The surface that the binder covers on 2-amino-4-hydroxy-6-hydroxymethyldihydropteridine pyrophosphokinase, from an Alphaproteobacteria bacterium, is formed by two helical stretches and their neighbouring loops. It includes a pair of aromatic loop residues, several glutamates and an arginine-rich loop. The binder, an 82-residue miniprotein, meets it with two helices. All structures and outcomes here are computed, so a design's rank reflects its predicted interface and not a measured affinity.

Target sequence: MCSRTILIGLGANLNSYFGTPKQTLEAVVENFAANEIQLVASSAWFGSTPVPKSDQPDFVNGVVQVKTALNAHDLLARLHEIEATFGRQRRAVNEARCVDLDLLAYGAQVSDGSDGGPVLPHPRMHQRLFVLVPLAQILPEWRHPKLGKSAQALLTELDRTAAAIWQLPD

Starting binder sequence: QRRLSLRSREERERRHQKKNREEFYARLRAFKKRMKKAEGKGKAFTPKEVREEIRRILEEIDEKAEREQEEDEREELRRLLQ

Predicted structure:
């Protein structure tokens, strides 16, 4: 069976009924199997400052590689369902959700989203430290299908003065 | 309103959060066992049924957590007033 490289970005910066953002994201990843999404590889969790700068709490971010029979359109819809399940706000007045799940790449597909499906690869992933750092940790040689550059090359080119990122303990 | 009172609330929240995580993982393990047994009897759960059961588990935990938070807030208000 030939596997395609499917990449999902995860982020959270709010506590939930599970606990910290990290504990919430761990529960999200555990829930992937029930959603027909099989985990192939997982980065460490990273703390990051908000982008753009704001008074929001720092984020926890990670990247995972997955395998699934879902096509890109159905996978994106499933990720939104998972966000809704785990992202319910209990207390926060001005915050939209606890969990962000981004479909970063689906094999070598390139799409502008005009058919109602995902924009692929994610249009801003190559500009985000909180994506490129964890991605390069697990797949430094992954090649961006539109830009033609490896994850490591994209990370090396990125201006790191605008944001901070650090690896969290296990 | 004291700094100690704020820390006491934070401690209760941590205990509730830990209990919610433990309950989620315990119920998830139990459901996985049910799925394996049902599959062996030719009554495998459909993917939709699996998603619906997990959603139900999470909703029940969330509802319980909401009730506990409301009870904690009511008790704290009672202490502040007398």
């Amino acid at each position: 069976m030939c596997s395609r490289t499917i990449l999902i970005g995860l982020g959270a910066n709010l506590n939930s009924y599970f606990g910290t953002p990290k504990q919430t994201l761990e529960a999200v990843v555990e829930n992937f199997a029930a959603n027909e999404i099989q985990l192939v590889a997982s980065s460490a969790w990273f703390g990051s400052t908000p982008v753009p700068k704001s008074d929001q709490p720092d984020f926890v971010n990670g990247v995972v590689q997955v395998k699934t029979a879902l096509n890109a359109h159905d996978l994106l819809a499933r990720l939104h369902e998972i966000e809704a399940t785990f992202g319910r706000q209990r207390r926060a007045v001005n915050e939209a959700r606890c969990v962000d799940l981004d479909l970063l790449a689906y094999g070598a597909q390139v799409s502008d989203g005009s058919d109602g499906g995902p924009v692929l690869p994610h249009p801003r992933m190559h500009q985000r430290l909180f994506v490129l750092v964890p991605l390069a940790q697990i797949l430094p040689e992954w090649r961006h299908p539109k830009l033609g550059k490896s994850a490591q090359a994209l990370l090396t080119e990125l201006d790191r003065t605008a944001a901070a990122i650090w690896q969290l303990p296990d | 309103q004291r700094r100690l009172s704020l820390r006491s609330r934070e401690e209760r929240e941590r205990r509730h959060q830990k209990k919610n995580r433990e309950e989620f993982y315990a119920r998830l393990r139990a459901f996985k066992k049910r799925m394996k047994k049902a599959e062996g009897k030719g009554k495998a759960f459909t993917p939709k049924e699996v998603r619906e059961e997990i959603r139900r588990i999470l909703e029940e935990i969330d509802e319980k957590a909401e009730r506990e938070q409301e009870e904690d807030e009511r008790e704290e208000l009672r202490r502040l007033l007398q």

At the outset, the binder's first helix runs from the target's Ser16–Gly19 loop to its Glu30. The second reaches from the target's Glu36, past Thr85 and Phe86, to Tyr17 and Arg91. Each round alters the current lead, initially the starting design, and is compared with it.

The first round makes the change R51T, which ranks worse. Arg51, on the binder's second helix, lies against the target's Asn35 and Arg78 and forms a salt bridge with Glu36. With threonine, the binder cannot be placed reliably. A short, neutral side chain probably gives up more in reach and charge pairing than it gains by relieving repulsion from Arg78.

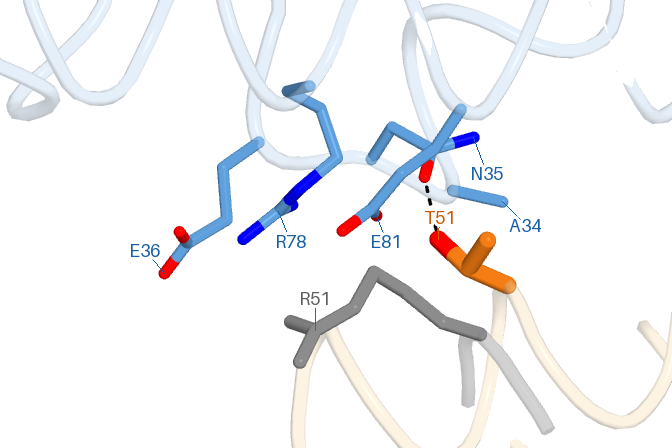
R51T is shown near the target's Asn35, Glu36 and Arg78, with the old side chain gray, the new one orange and target residues blue. Only one of the repeated predictions is pictured each time, with dashes for its possible hydrogen bonds; the description keeps to bonds found in a majority of the models.

E13L+L28F+K32R, all in the first helix, is predicted to diminish binding. In the current lead, the binder's Glu13 has no lasting target contact, while Leu28 rests against the target's Glu30 and Lys32 forms a salt bridge with it. The variant's position is uncertain. Larger side chains might crowd Glu30, but the three changes cannot be judged separately.

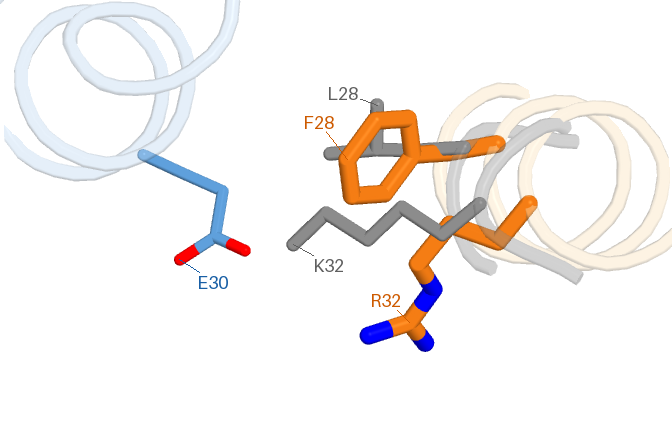
L28F and K32R are overlaid on the earlier design's pose beside the target's Glu30.

L58V ranks better and becomes the current lead. Like leucine, valine at this second-helix position nestles against the target's Phe18, Thr85 and Phe86. Elsewhere, the binder's Arg51 gains a salt bridge with Glu81, Ala65 meets Tyr17 and Glu66 meets Arg91, while Ile61 leaves Tyr17. The smaller hydrophobic side chain may let the helix settle differently while still covering the aromatic patch.

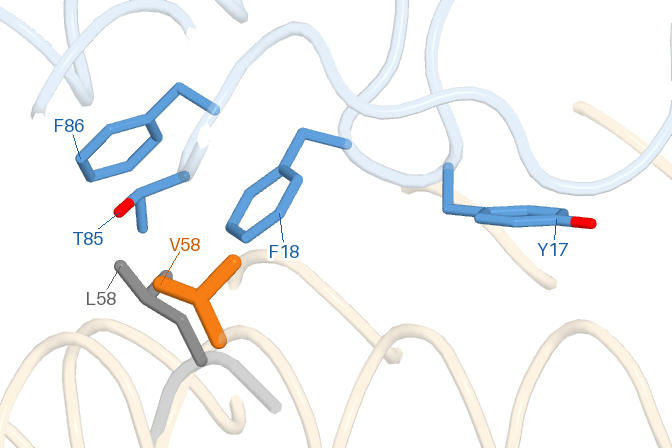
L58V is shown with the target's Tyr17, Phe18, Thr85 and Phe86.

With R55W, the design ranks far worse. Arg55 of the binder's second helix only grazes the target's Glu81, Thr85 and Arg88, yet tryptophan here leaves no dependable arrangement of the complex. A rigid, bulky ring may fit poorly at a polar margin that a flexible side chain can skirt.

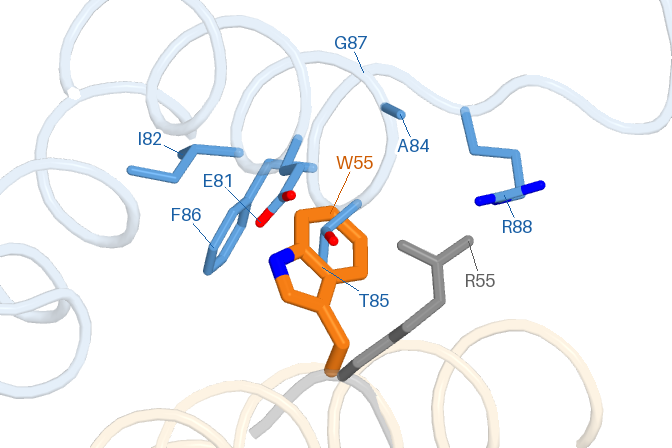
R55W is overlaid on the earlier design's pose near the target's Glu81, Thr85 and Arg88.

I54V+R55K is predicted to boost binding greatly, and both changes are carried forward. Binder position 54 shifts its contact from the target's Asn31 to Ala34, and Lys55 merely brushes Thr85. The binder's Arg51 loses its bridge to Glu81, and Glu66 parts from Arg91. Slimmer side chains may seat the second helix more comfortably, but the contacts do not explain so large a gain, and neither change is tested alone.

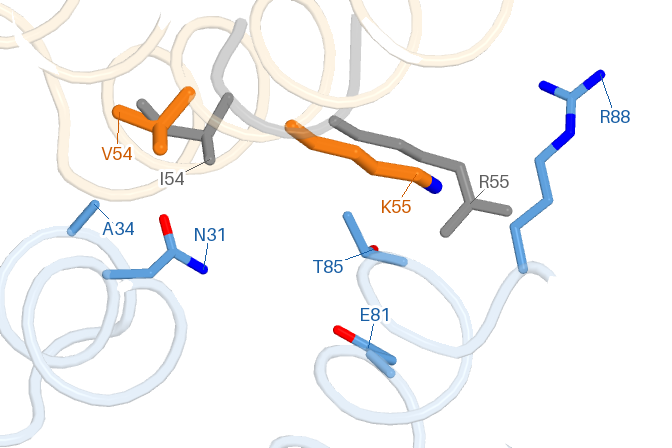
I54V and R55K are shown with the target's Asn31, Ala34 and Thr85.

V58A ranks far worse. The binder's Val58 covers the target's Phe18, Thr85 and Phe86, whereas the alanine variant has no well-defined placement. Since valine outranks both leucine and alanine, this patch appears to favor an intermediate size, with a lone methyl group too small to fill it.

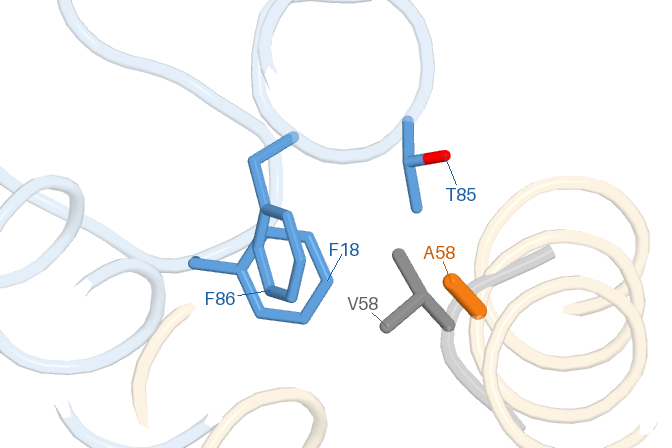
V58A is shown facing the target's Phe18, Thr85 and Phe86.

The next change, F24M, is predicted to diminish binding sharply. Phe24, on the binder's first helix, lies against the target's Phe18 and Ala27. With methionine, the prediction settles on no clear binding mode. Both residues are hydrophobic, so the flat, rigid ring is probably what suits this aromatic neighbourhood.

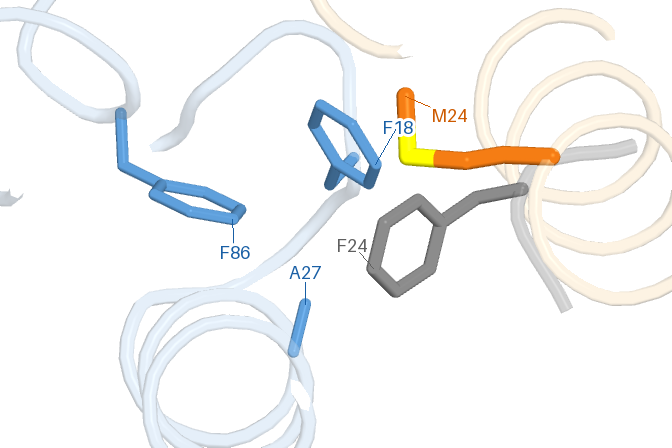
F24M is overlaid on the earlier design's pose with the target's Phe18, Ala27 and Phe86.

P47Y ranks far worse than the current lead. Pro47 sits at the start of the binder's second helix, against the target's Glu36, and the tyrosine variant cannot be positioned with confidence. Proline is compact and suits the first turn of a helix, so tyrosine could disturb either the local backbone or the fit to the target.

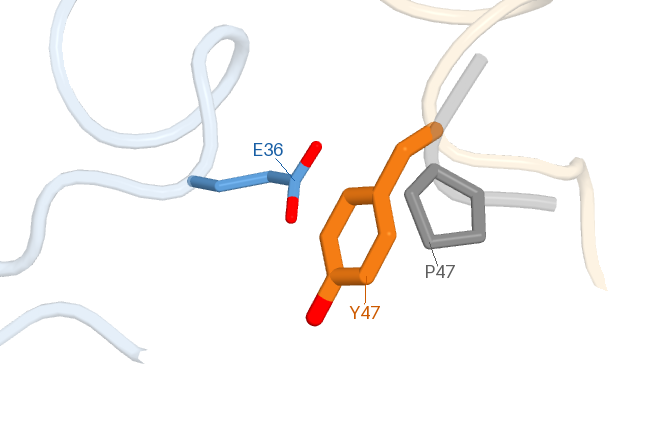
P47Y is shown beside the target's Glu36.

E59V is predicted to boost binding and is kept. At this second-helix position, glutamate and valine alike make only glancing contact with the target's Arg88. The glutamate has no salt bridge to lose despite that nearby positive charge, but the contacts offer no clear reason for the gain.

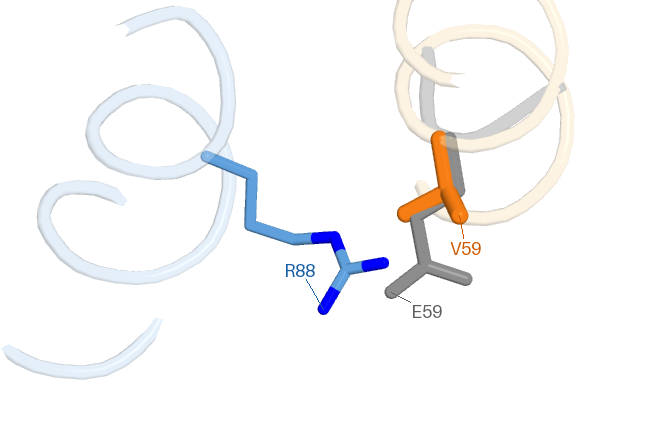
E59V is shown beside the target's Arg88.

For A65G, the result is a worse rank. The binder's Ala65 touches the target's Tyr17, and glycine holds no lasting contact. The binder also loses the contact of Val58 with Phe18, that of Glu66 with Tyr17, and the hydrogen bond from Gln69 to Tyr17. Removing the methyl group probably takes a support from the tyrosine ring, and glycine may also loosen the second helix.

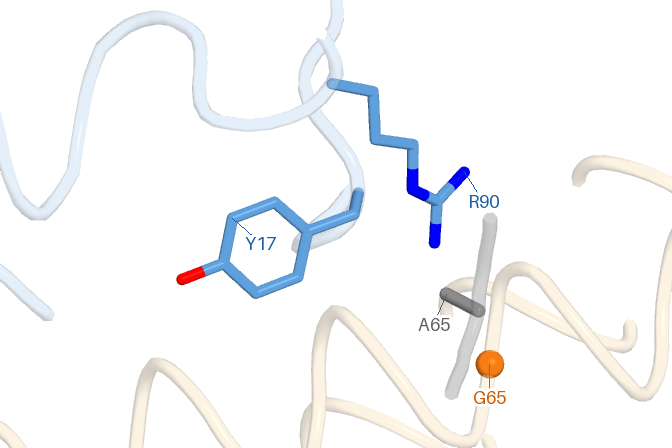
A65G is shown with the target's Tyr17 and Arg90.

N20Y+Y25T+R51V ranks far worse. In the current lead, the binder's Asn20 hydrogen-bonds to the backbone of the target's Tyr17, Tyr25 leans on Glu30, and Arg51 pairs with Glu36 while touching Asn35 and Arg78. The variant has no reliable placement. The outcome agrees with the earlier cost of replacing Arg51, although the two first-helix changes may contribute too.

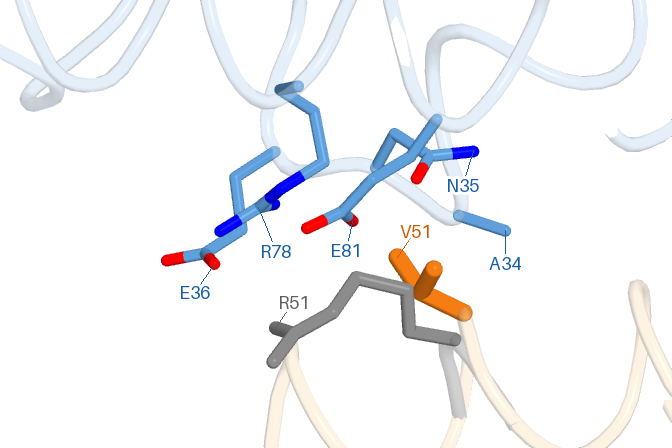
R51V is overlaid on the earlier design's pose near the target's Asn35, Glu36 and Arg78.

K19R+V54G+D62L ranks better, and all three changes enter the current lead. Binder position 19 stays clear of the target, and Gly54 only skims Asn31 and Ala34. Leu62 touches both of the target's Tyr17 and Phe18, where aspartate reached only Tyr17. The binder's Gln69 now rests on Tyr17, and Arg51 exchanges its Asn35 contact for a backbone-to-backbone hydrogen bond with Ala34. A hydrophobic group plausibly suits the two rings better than a carboxylate, and glycine may allow a closer approach, but the credit belongs to the set.

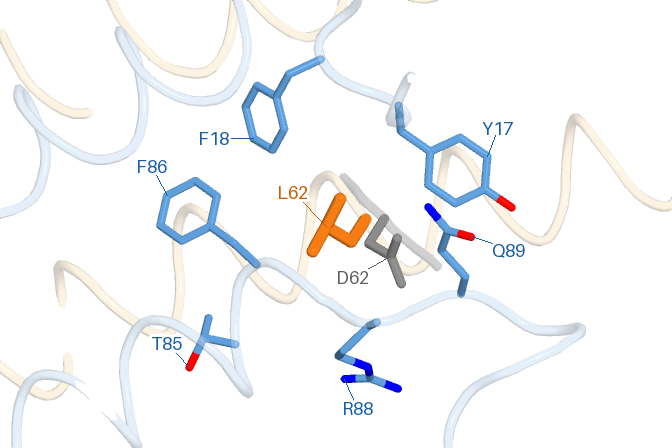
D62L is shown with the target's Tyr17, Phe18, Thr85 and Phe86.

R21E+E70D is predicted to diminish binding severely. The binder's Arg21 lies along the target's Phe18 and Gln23, hydrogen-bonding to the backbone of the former and also to the latter. Glutamate loses these contacts and brings a negative charge near the target's Glu26. On the second helix, shortening Glu70 to aspartate removes a salt bridge with the target's Arg90. Either loss could contribute.

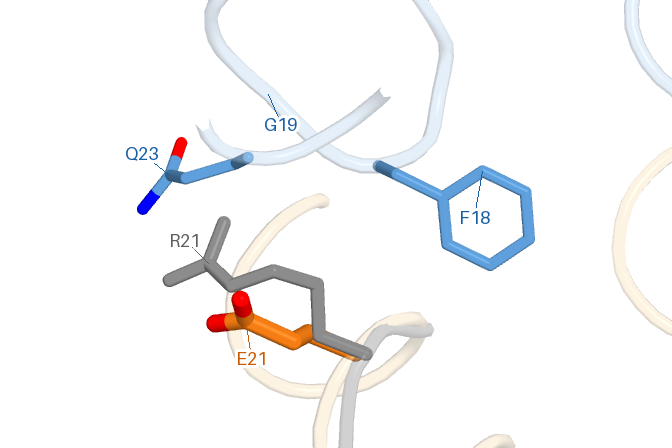
R21E is shown with the target's Phe18, Gly19 and Gln23.

L28M leaves the rank about the same and is not adopted. Methionine rests against the target's Glu30 as leucine does, and the backbone of the binder's Gly54 gains a hydrogen bond to Asn31. This first-helix position seems to accept either of two similarly sized hydrophobic side chains.

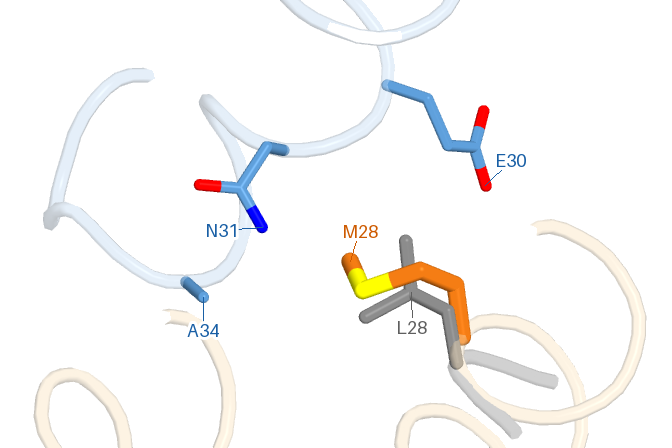
L28M is shown with the target's Glu30, Asn31 and Ala34.

E66N makes little difference to predicted binding, so the current lead stands. The binder's Glu66 touches the target's Tyr17 and Arg90. Asparagine keeps those contacts, reaches Gln89, and hydrogen-bonds to Tyr17 and to the backbone of Arg88 and Arg90. The binder's Val59 also closes on Arg88, but Glu73 loses its salt bridge with Arg91. The gains may be offset by that loss, or by the cost of stripping water from polar groups.

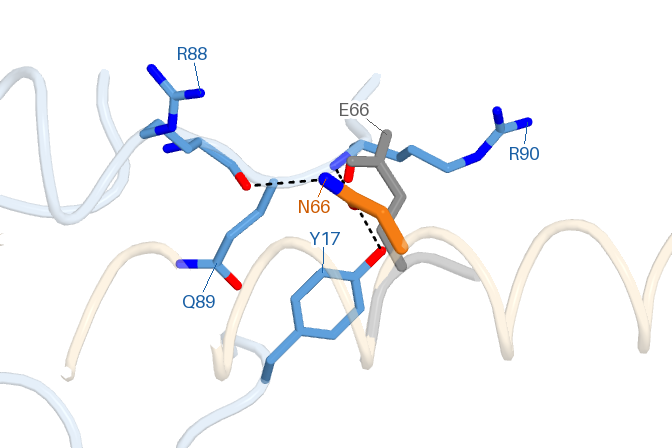
E66N is shown with the target's Tyr17, Arg88, Gln89 and Arg90.

With H16M, the design ranks about level with the current lead, which is retained. His16 on the binder's first helix has no persistent target contact, whereas methionine reaches the target's Tyr17. An extra contact at the edge of this site apparently adds little.

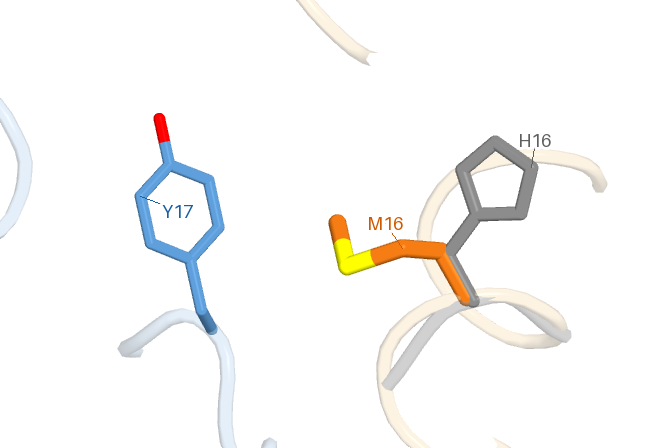
H16M is shown beside the target's Tyr17.

V58A+I61R+E66K ranks far worse. The binder's Ala58 loses the target's Phe18 and Phe86 and only grazes Thr85. Arg61, like isoleucine, scarcely reaches Phe18, and Lys66 keeps Tyr17 but loses Arg90. The binder's Phe24 shifts from Glu30 toward Asn31 and Phe86, Tyr25 meets Ala27, and Arg51 loses its bridge to Glu36. V58A is a likely contributor, given its effect alone, and the added positive charges may be unwelcome near the target's arginine-rich loop.

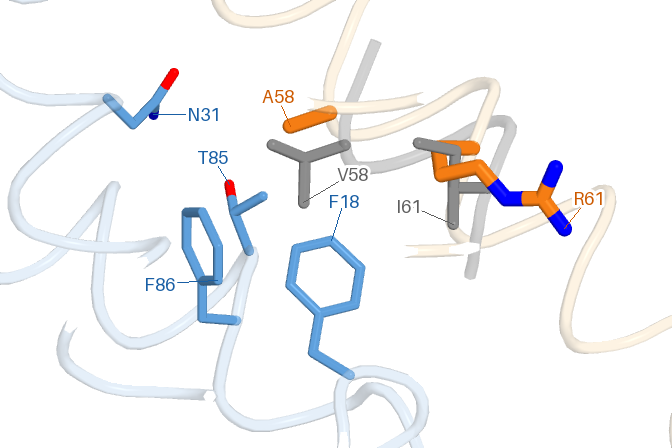
V58A and I61R are shown with the target's Phe18, Asn31, Thr85 and Phe86.

E13A+E66Q+E70A leaves predicted binding essentially unchanged and is not carried forward. Binder position 13 remains away from the target, Gln66 keeps Tyr17 but loses Arg90, and Ala70 gives up the salt bridge with Arg90. That bridge therefore looks dispensable, which suggests, without proving, that R21E causes most of the drop seen with R21E+E70D.

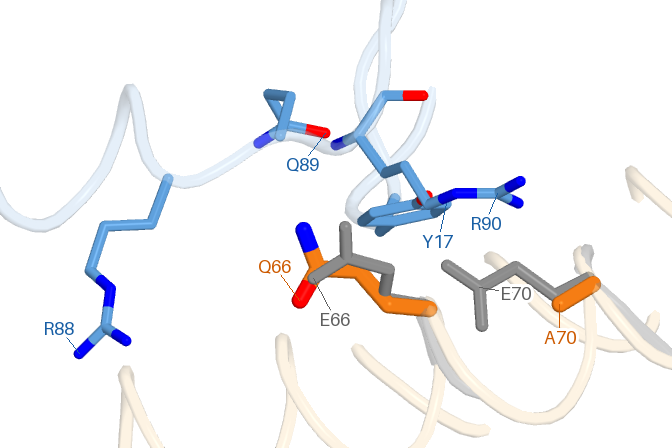
E66Q and E70A are shown with the target's Tyr17, Arg88, Gln89 and Arg90.

The best design overall is the one produced in round 12, which differs from the start by K19R+I54G+R55K+L58V+E59V+D62L. It ranks far better than the starting design, and its interface is predicted with confidence.

Final binder sequence: QRRLSLRSREERERRHQKRNREEFYARLRAFKKRMKKAEGKGKAFTPKEVREEGKRIVVEILEKAEREQEEDEREELRRLLQ

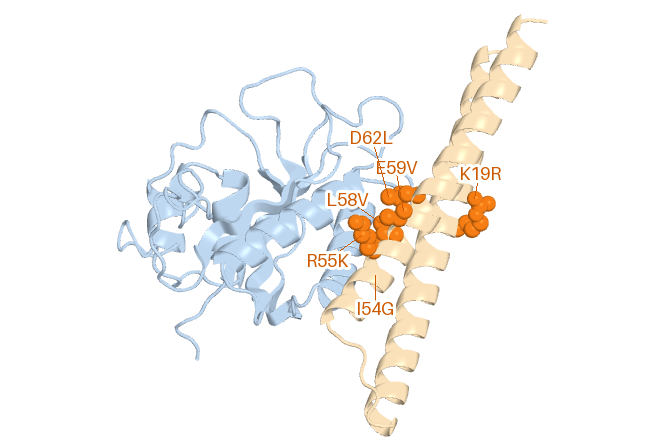
The whole final complex is shown with the target pale blue, the binder pale orange and the side chains that differ from the start as orange spheres.

The predictions favor a binder that closely covers the target's Tyr17, Phe18, Thr85 and Phe86. On the binder, this means an aromatic ring at position 24, a medium-sized hydrophobic residue such as valine at 58, and alanine rather than glycine at 65. Leucine at 62, a small residue at 54, lysine at 55 and valine at 59 all belong to the best design, although only the last is tested alone.

Around this core, the predictions favor proline at binder position 47 and arginine at 51, both facing the target's Glu36, and probably arginine at 21 to hydrogen-bond with the Phe18 backbone and Gln23. Positions 16, 28 and 66 tolerate the single replacements tried, and the salt bridge from position 70 appears optional. The changes to avoid are bulky aromatics at 47 or 55, loss of the ring at 24, shrinking 58 to alanine or 65 to glycine, short neutral side chains at 51 and, most likely, a negative charge at 21 near the target's Glu26.